Q: What is the target, and where does the binder sit?

A: It is an archaeal methylated-DNA--[protein]-cysteine S-methyltransferase, a DNA repair protein. An 82-residue minibinder lays two helices across a site made of loops and helices, where hydrophobic side chains lie beside several glutamates. Every structure here, and every gain, loss or lack of change, is computed rather than measured.

Q: The target sequence is: MKMSMDEEMSIMVYRLVSMVPKGRVCTYSDLARALGKPKAYRLVGRILNKNPNPVVVPCHRVVRSDGRVGGYMHGYEAKRMLLEGEGIRIDGKGLIVDFDSVRFRLDKINK

The starting binder, our first parent, is: NLGKKKSEYTPEELIEMGYEMVENNKKFLKEFKKQMKALIAKMKNGKKRRSMKRRLKKVDKSFKKRTKREFKDYLRQARKNQ

Modelled complex:
């Protein structure tokens, strides 16, 4: 019955990411902030890289604060294809076109 | 695994890491192809649909090739660590 703190954190991260709708994105720092741990964006990245249900839990919708698509545990091209298939435009440099318009606001968890 | 060098893992750990990597890659590829095929089926623009199909084939092929290469790298490192 006991879950470790790391397992509880991962569940919360995956839950938050699952709130991001098709065609929208959030950032690593947005997730960290929503968890109430605004400095923990590197930990968030590591949790997303261990996602046991890829694509179903949409960690491909998590991008960098500067609007760049960024890396993905399964390769940049796959991430780009998932995002483009959802209607997100990405330029030749990997920047999301109209980033502010596609950015999804996350509410804090545990409310 | 965080900050730990490949030379610091036991041969058994490296082999397990290799199998875990293969399993995770297979799970991703299965779901990725499922979602991409569903999106392609809904695309109305013929040029974009054909382009997406071509990209999907390329990702599938390169992903499988990379998975095999990375597994071989784990085995090679395990032999080094014996």
């Amino acid at each position: 019955m006991k879950m470790s703190m790391d397992e509880e954190m991962s569940i919360m991260v995956y839950r938050l990411v699952s709130m991001v709708p098709k065609g929208r994105v959030c950032t690593y720092s947005d997730l960290a902030r929503a968890l109430g741990k605004p400095k923990a964006y590197r930990l968030v990245g590591r949790i997303l890289n261990k996602n046991p249900n890829p694509v179903v839990v949409p960690c491909h919708r998590v991008v960098r604060s500067d609007g760049r698509v960024g890396g993905y545990m399964h390769g940049y091209e796959a991430k780009r294809m998932l995002l483009e298939g959802e209607g997100i435009r990405i330029d030749g440099k990997g920047l999301i076109v109209d980033f502010d318009s596609v950015r999804f606001r996350l509410d804090k968890i545990n409310k | 695994n965080l900050g730990k060098k490949k030379s610091e893992y036991t041969p058994e750990e490296l082999i397990e890491m290799g199998y875990e990597m293969v399993e995770n890659n297979k799970k991703f590829l299965k779901e990725f192809k499922k979602q991409m095929k569903a999106l392609i089926a809904k695309m109305k623009n013929g040029k974009k649909r054909r382009s997406m199909k071509r990209r999907l084939k390329k990702v599938d092929k390169s992903f499988k090739k990379r998975t095999k290469r990375e597994f071989k790298d784990y085995l090679r490192q395990a032999r080094k660590n014996q």

What do M36L and K37N do in the binder's first helix?

A: They give a predicted gain, and this mutant becomes the parent. Leu36 lies against target Met81 and Leu82, as methionine did, while position 37 makes no lasting contact either way. Binder Phe28 loses target Ala78, and binder Arg66 loses a hydrogen bond to the target's His74 backbone, so the contacts do not explain the gain.

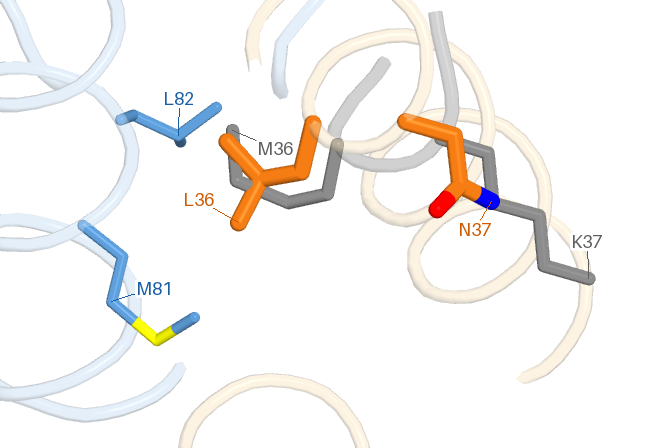
M36L and K37N are shown with target Met81 and Leu82, with old side chains gray, new ones orange and target residues blue. Each close-up shows one of several predicted models, with close polar atoms joined by dashes; the description keeps to bonds found in a majority of the models.

Q: What about F28Y with L56A, one in each helix?

A: The predicted loss is large. Tyr28 keeps target Pro54, Tyr72 and His74 but loses Val55, and Ala56 only grazes target Met81, where leucine packed. Other first-helix contacts also go. The added hydroxyl may suit this patch poorly, or the shorter side chain may leave a gap.

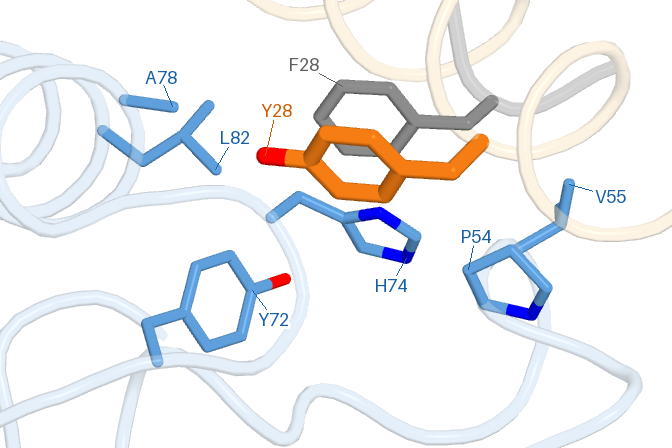
F28Y is shown among target Pro54, Val55, Tyr72 and His74.

Q: And R55K with R66K, in the second helix?

A: That pair is computed to be unfavorable. Arg55 forms salt bridges with target Glu77 and Glu84, whereas Lys55 keeps only the packing against target Met81. Position 66 just brushes the target either way. The missing bridges might contribute, but the mutations are not separated.

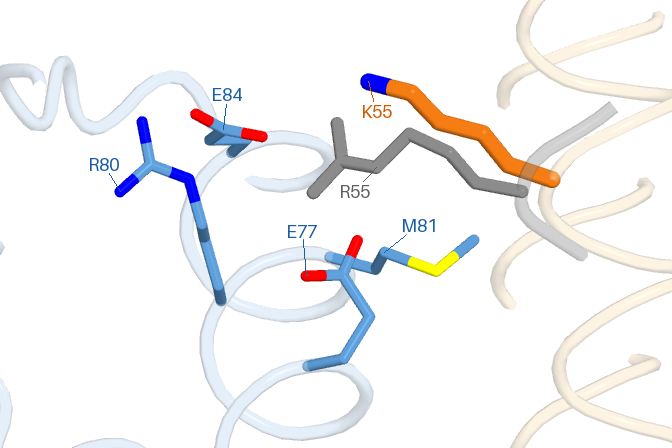
R55K is shown with target Glu77, Arg80, Met81 and Glu84.

Q: How does F32L fare in the first helix?

A: It brings a large predicted loss. Phe32 covers target Ala78, Met81 and Leu82, but leucine reaches only Leu82. The binder shifts, shedding contacts with target Val55 and Val56. Hydrophobicity alone seems insufficient without the ring's breadth.

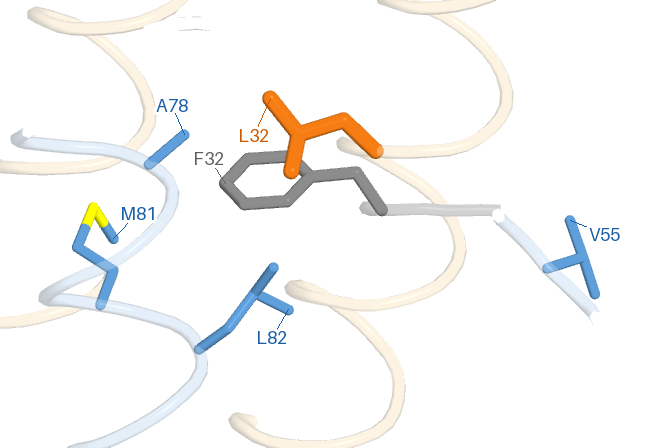
F32L appears with target Val55, Ala78, Met81 and Leu82.

Q: Further along that helix, what does L39Y do?

A: It is computed to be favorable and is carried forward. Leu39 rests on target Gly85 and Glu86, while Tyr39 rests on Glu84 and Gly85. Glycine leaves the backbone accessible, which may suit a flat ring.

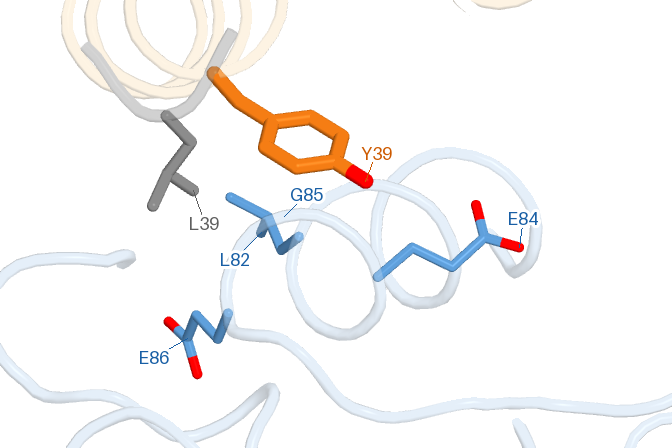
L39Y is drawn beside target Glu84, Gly85 and Glu86.

Q: And Y39V at the same position?

A: The prediction is essentially unchanged, so Tyr39 stays. Valine keeps target Gly85 but not Glu84, and binder Lys27 gains a hydrogen bond to target Asn53. A ring is apparently not the only way to cover this spot.

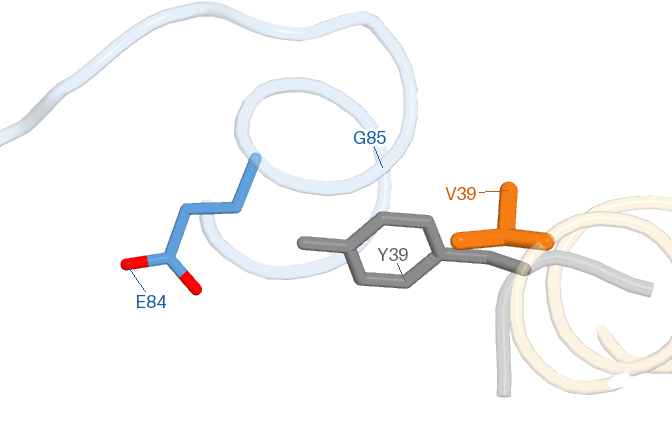
Y39V is drawn beside target Glu84 and Gly85.

Q: What happens with F32E?

A: A large loss is predicted. The binder can no longer be placed with confidence, so there are no new contacts to read. A carboxylate is probably a poor substitute for a ring lying on the target's nonpolar Ala78, Met81 and Leu82.

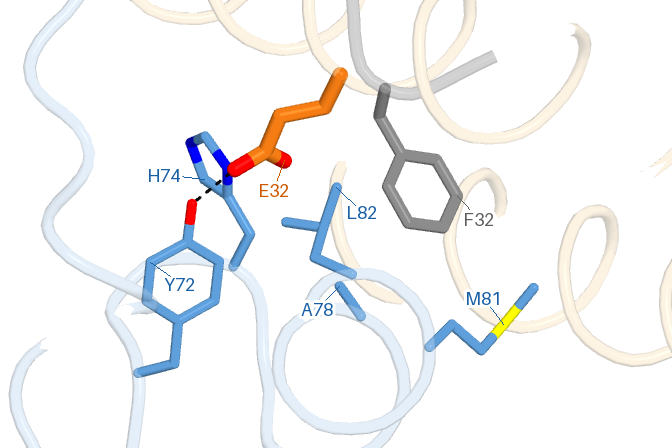
F32E is shown with target residues including Ala78, Met81 and Leu82.

Q: What about E31F next door?

A: It is computed to be neutral and is not kept. Glu31 touches target Val55, and Phe31 adds target Leu82. Meanwhile binder Phe28 trades Val55 for Leu82, so the packing may be rearranged more than improved.

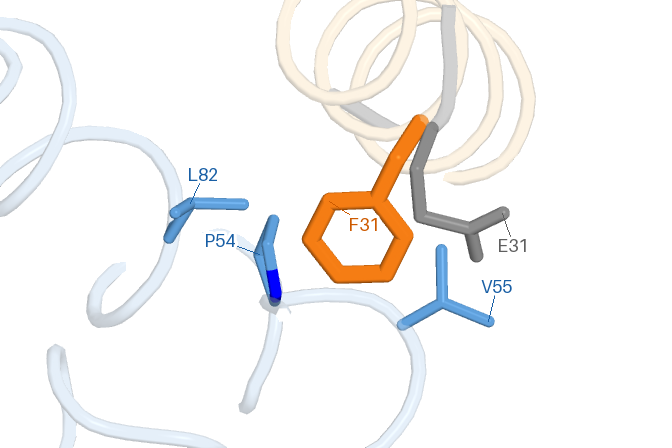
E31F appears with target Pro54, Val55 and Leu82.

Q: How do F28S and L56F do together?

A: They are computed to be strongly unfavorable. Ser28 keeps target Pro54 and His74, hydrogen bonding to the latter, but loses Val55 and Tyr72. Phe56 hardly reaches target Met81, which leucine packed against. A hydrogen bond probably cannot replace the ring at 28, though either mutation could be responsible.

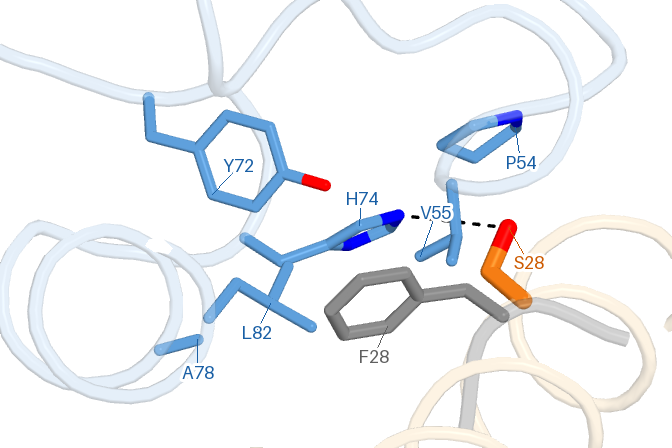
F28S is shown among target Pro54, Val55, Tyr72 and His74.

Q: And L2W, in the binder's N-terminal loop, with F63V in its second helix?

A: This mutant shows a predicted gain and becomes the parent. Leu2 only skims target Asp6, whereas Trp2 lies against target Lys50. Val63 gives up most of phenylalanine's contact with target His74, and binder Val59 picks up target Ala78. Tryptophan often packs well along lysine, but the credit belongs to the pair.

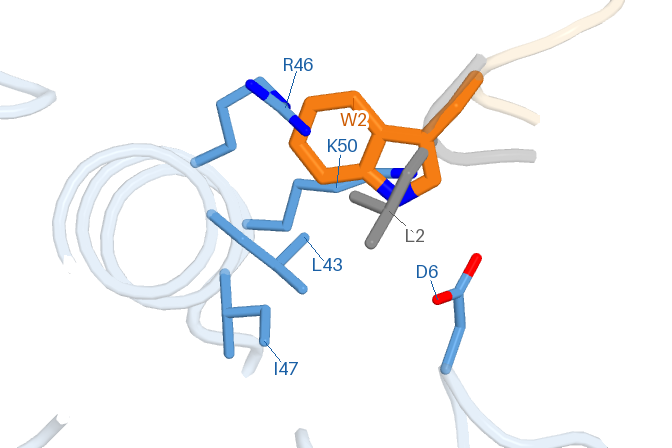
L2W is shown with target Asp6, Arg46, Ile47 and Lys50.

Q: What comes of N25Y with E31I, both in the first helix?

A: The result is a predicted loss. Tyr25 leans on target His74, which asparagine scarcely met, and binder Arg66 loses its hydrogen bond to that histidine. Ile31 keeps target Val55 but drops Val56, which Glu31 reaches in this parent. Tyrosine may be crowding Arg66, though its effect is not isolated.

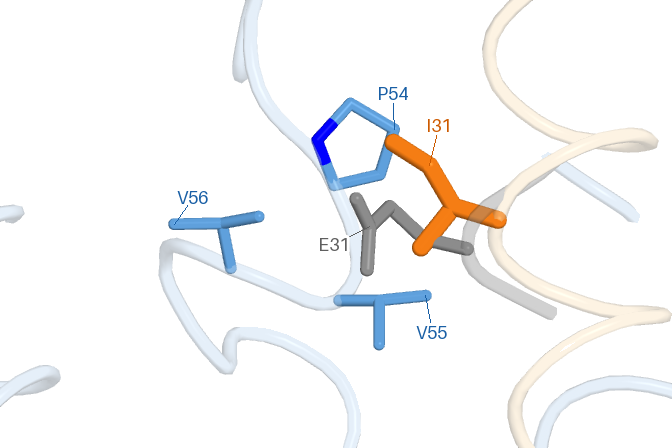
E31I appears with target Pro54, Val55 and Val56.

Q: What about two alanines, E31A and R55A?

A: They make little predicted difference, and the parent stays. Ala31 retains target Val55 but not Val56. Ala55 still touches target Met81, losing the salt bridges but also the closeness to positively charged target Arg80. That relief, or a new hydrogen bond from binder Gln35 to target Glu86, may compensate. The bridges look dispensable here, so their absence alone is unlikely to explain the double lysine mutant.

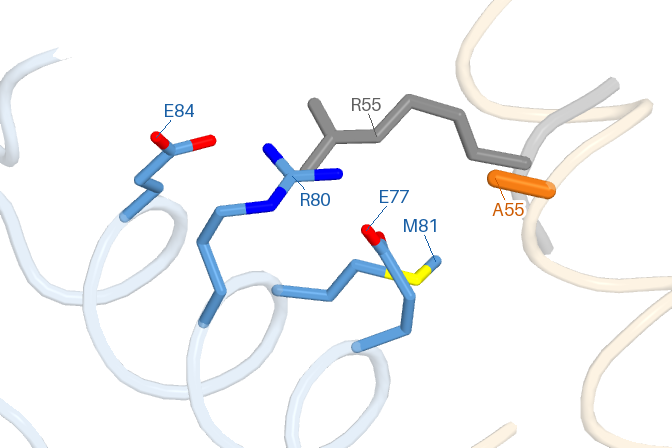
R55A is shown with target Glu77, Arg80, Met81 and Glu84.

Q: Does the charge reversal K44E matter?

A: It is computed to be neutral and is left behind. This binder loop position has no persistent target contact with either charge.

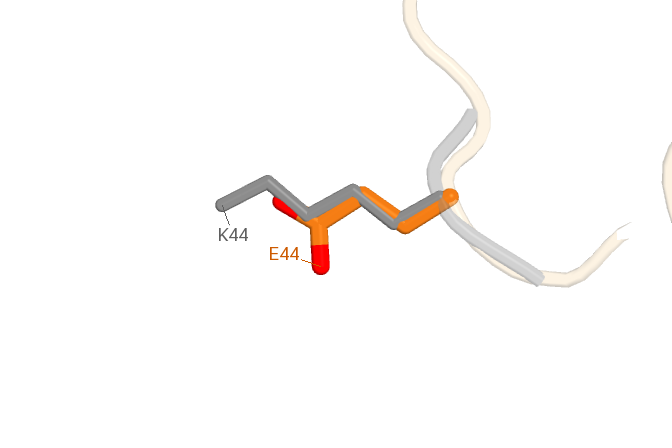
K44E is shown with no target residue near enough to draw.

Q: And Y39K with R55H?

A: Together they cause a large predicted loss. No reliable pose emerges to show what becomes of the packing on target Glu84 and Gly85, or of the salt bridges. Since alanine is tolerated at 55, lysine at 39 is a plausible cause, but histidine may bring problems of its own.

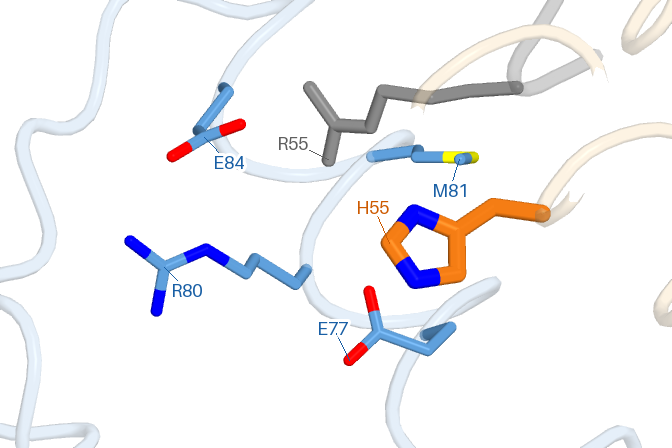
R55H is drawn with target Glu77, Arg80, Met81 and Glu84.

Q: How does F28E with V59M turn out?

A: It is computed to be highly unfavorable. In the parent, Phe28 sits among target Pro54, Val55, Tyr72 and His74, and Val59 in the second helix meets target Glu77 and Ala78. The mutant has no trustworthy placement. Burying a charge at 28 is probably costly, although Met59 may contribute.

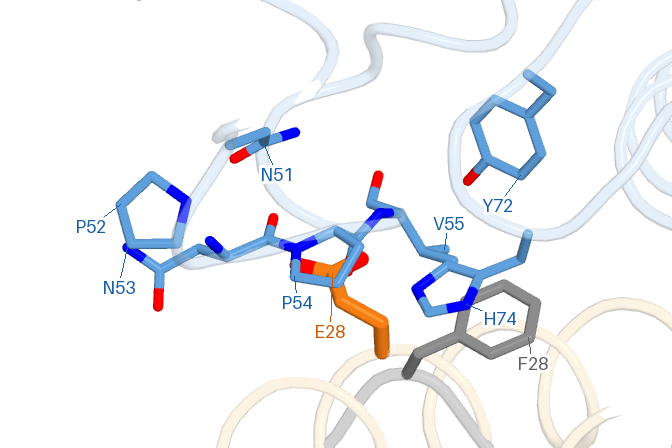
F28E, overlaid on the parent's pose, is shown with target Pro54, Val55, Tyr72 and His74.

Q: What does E31L do?

A: The prediction stays about level, so Glu31 remains. Leucine holds target Val55 and loses Val56, while binder Gln35 gains a hydrogen bond to target Glu86. The charge at 31 seems unnecessary.

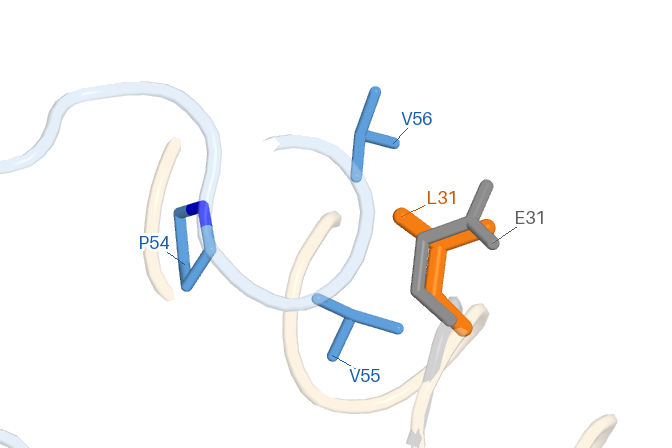
E31L appears with target Pro54, Val55 and Val56.

Q: And W2R?

A: No real change is predicted, and Trp2 is retained. Arg2 leaves target Lys50 and only brushes target Glu7. This casts doubt on tryptophan packing as the source of the earlier gain with F63V.

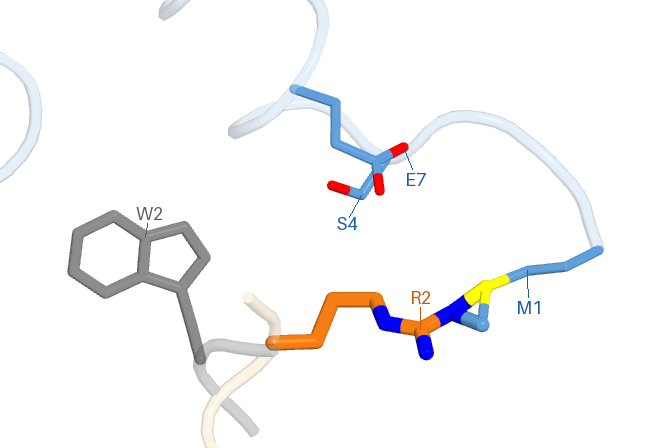
W2R is shown with target Met1, Ser4 and Glu7, with the old binder overlaid on the new pose.

Q: Which design is best overall?

A: The one carrying L2W, M36L, K37N, L39Y and F63V, with a large predicted gain over the start and a confidently modelled interface. Its sequence is: NWGKKKSEYTPEELIEMGYEMVENNKKFLKEFKKQLNAYIAKMKNGKKRRSMKRRLKKVDKSVKKRTKREFKDYLRQARKNQ

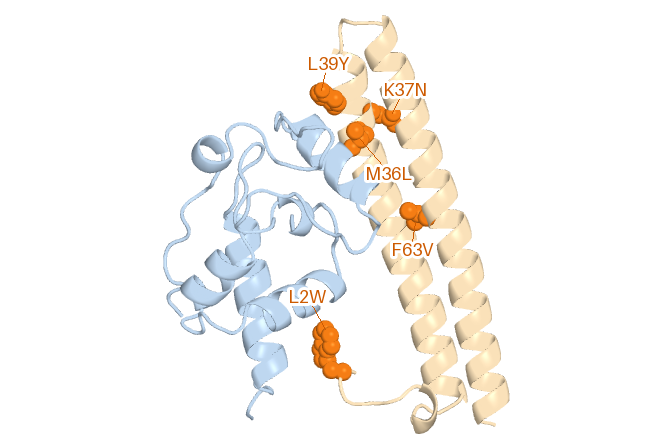
The final complex has the target pale blue, the binder pale orange and side chains that differ from the start as orange spheres.

Q: What does this target want from a binder?

A: The predictions favor two central phenylalanines: Phe32 on target Ala78, Met81 and Leu82, and Phe28 among target Pro54, Val55, Tyr72 and His74. The case for Phe32 is cleaner, since Phe28 changes only in double mutants. Around them, binder Leu36, Met52 and Val59 extend the nonpolar packing, and tyrosine or valine at 39 covers target Gly85.

Binder positions 2, 31 and 44 look tolerant, and Arg55 pairs with the target's glutamates without appearing essential. The predictions argue against smaller or more polar side chains at 28 and 32, and against the pairs R55K with R66K, N25Y with E31I, and Y39K with R55H.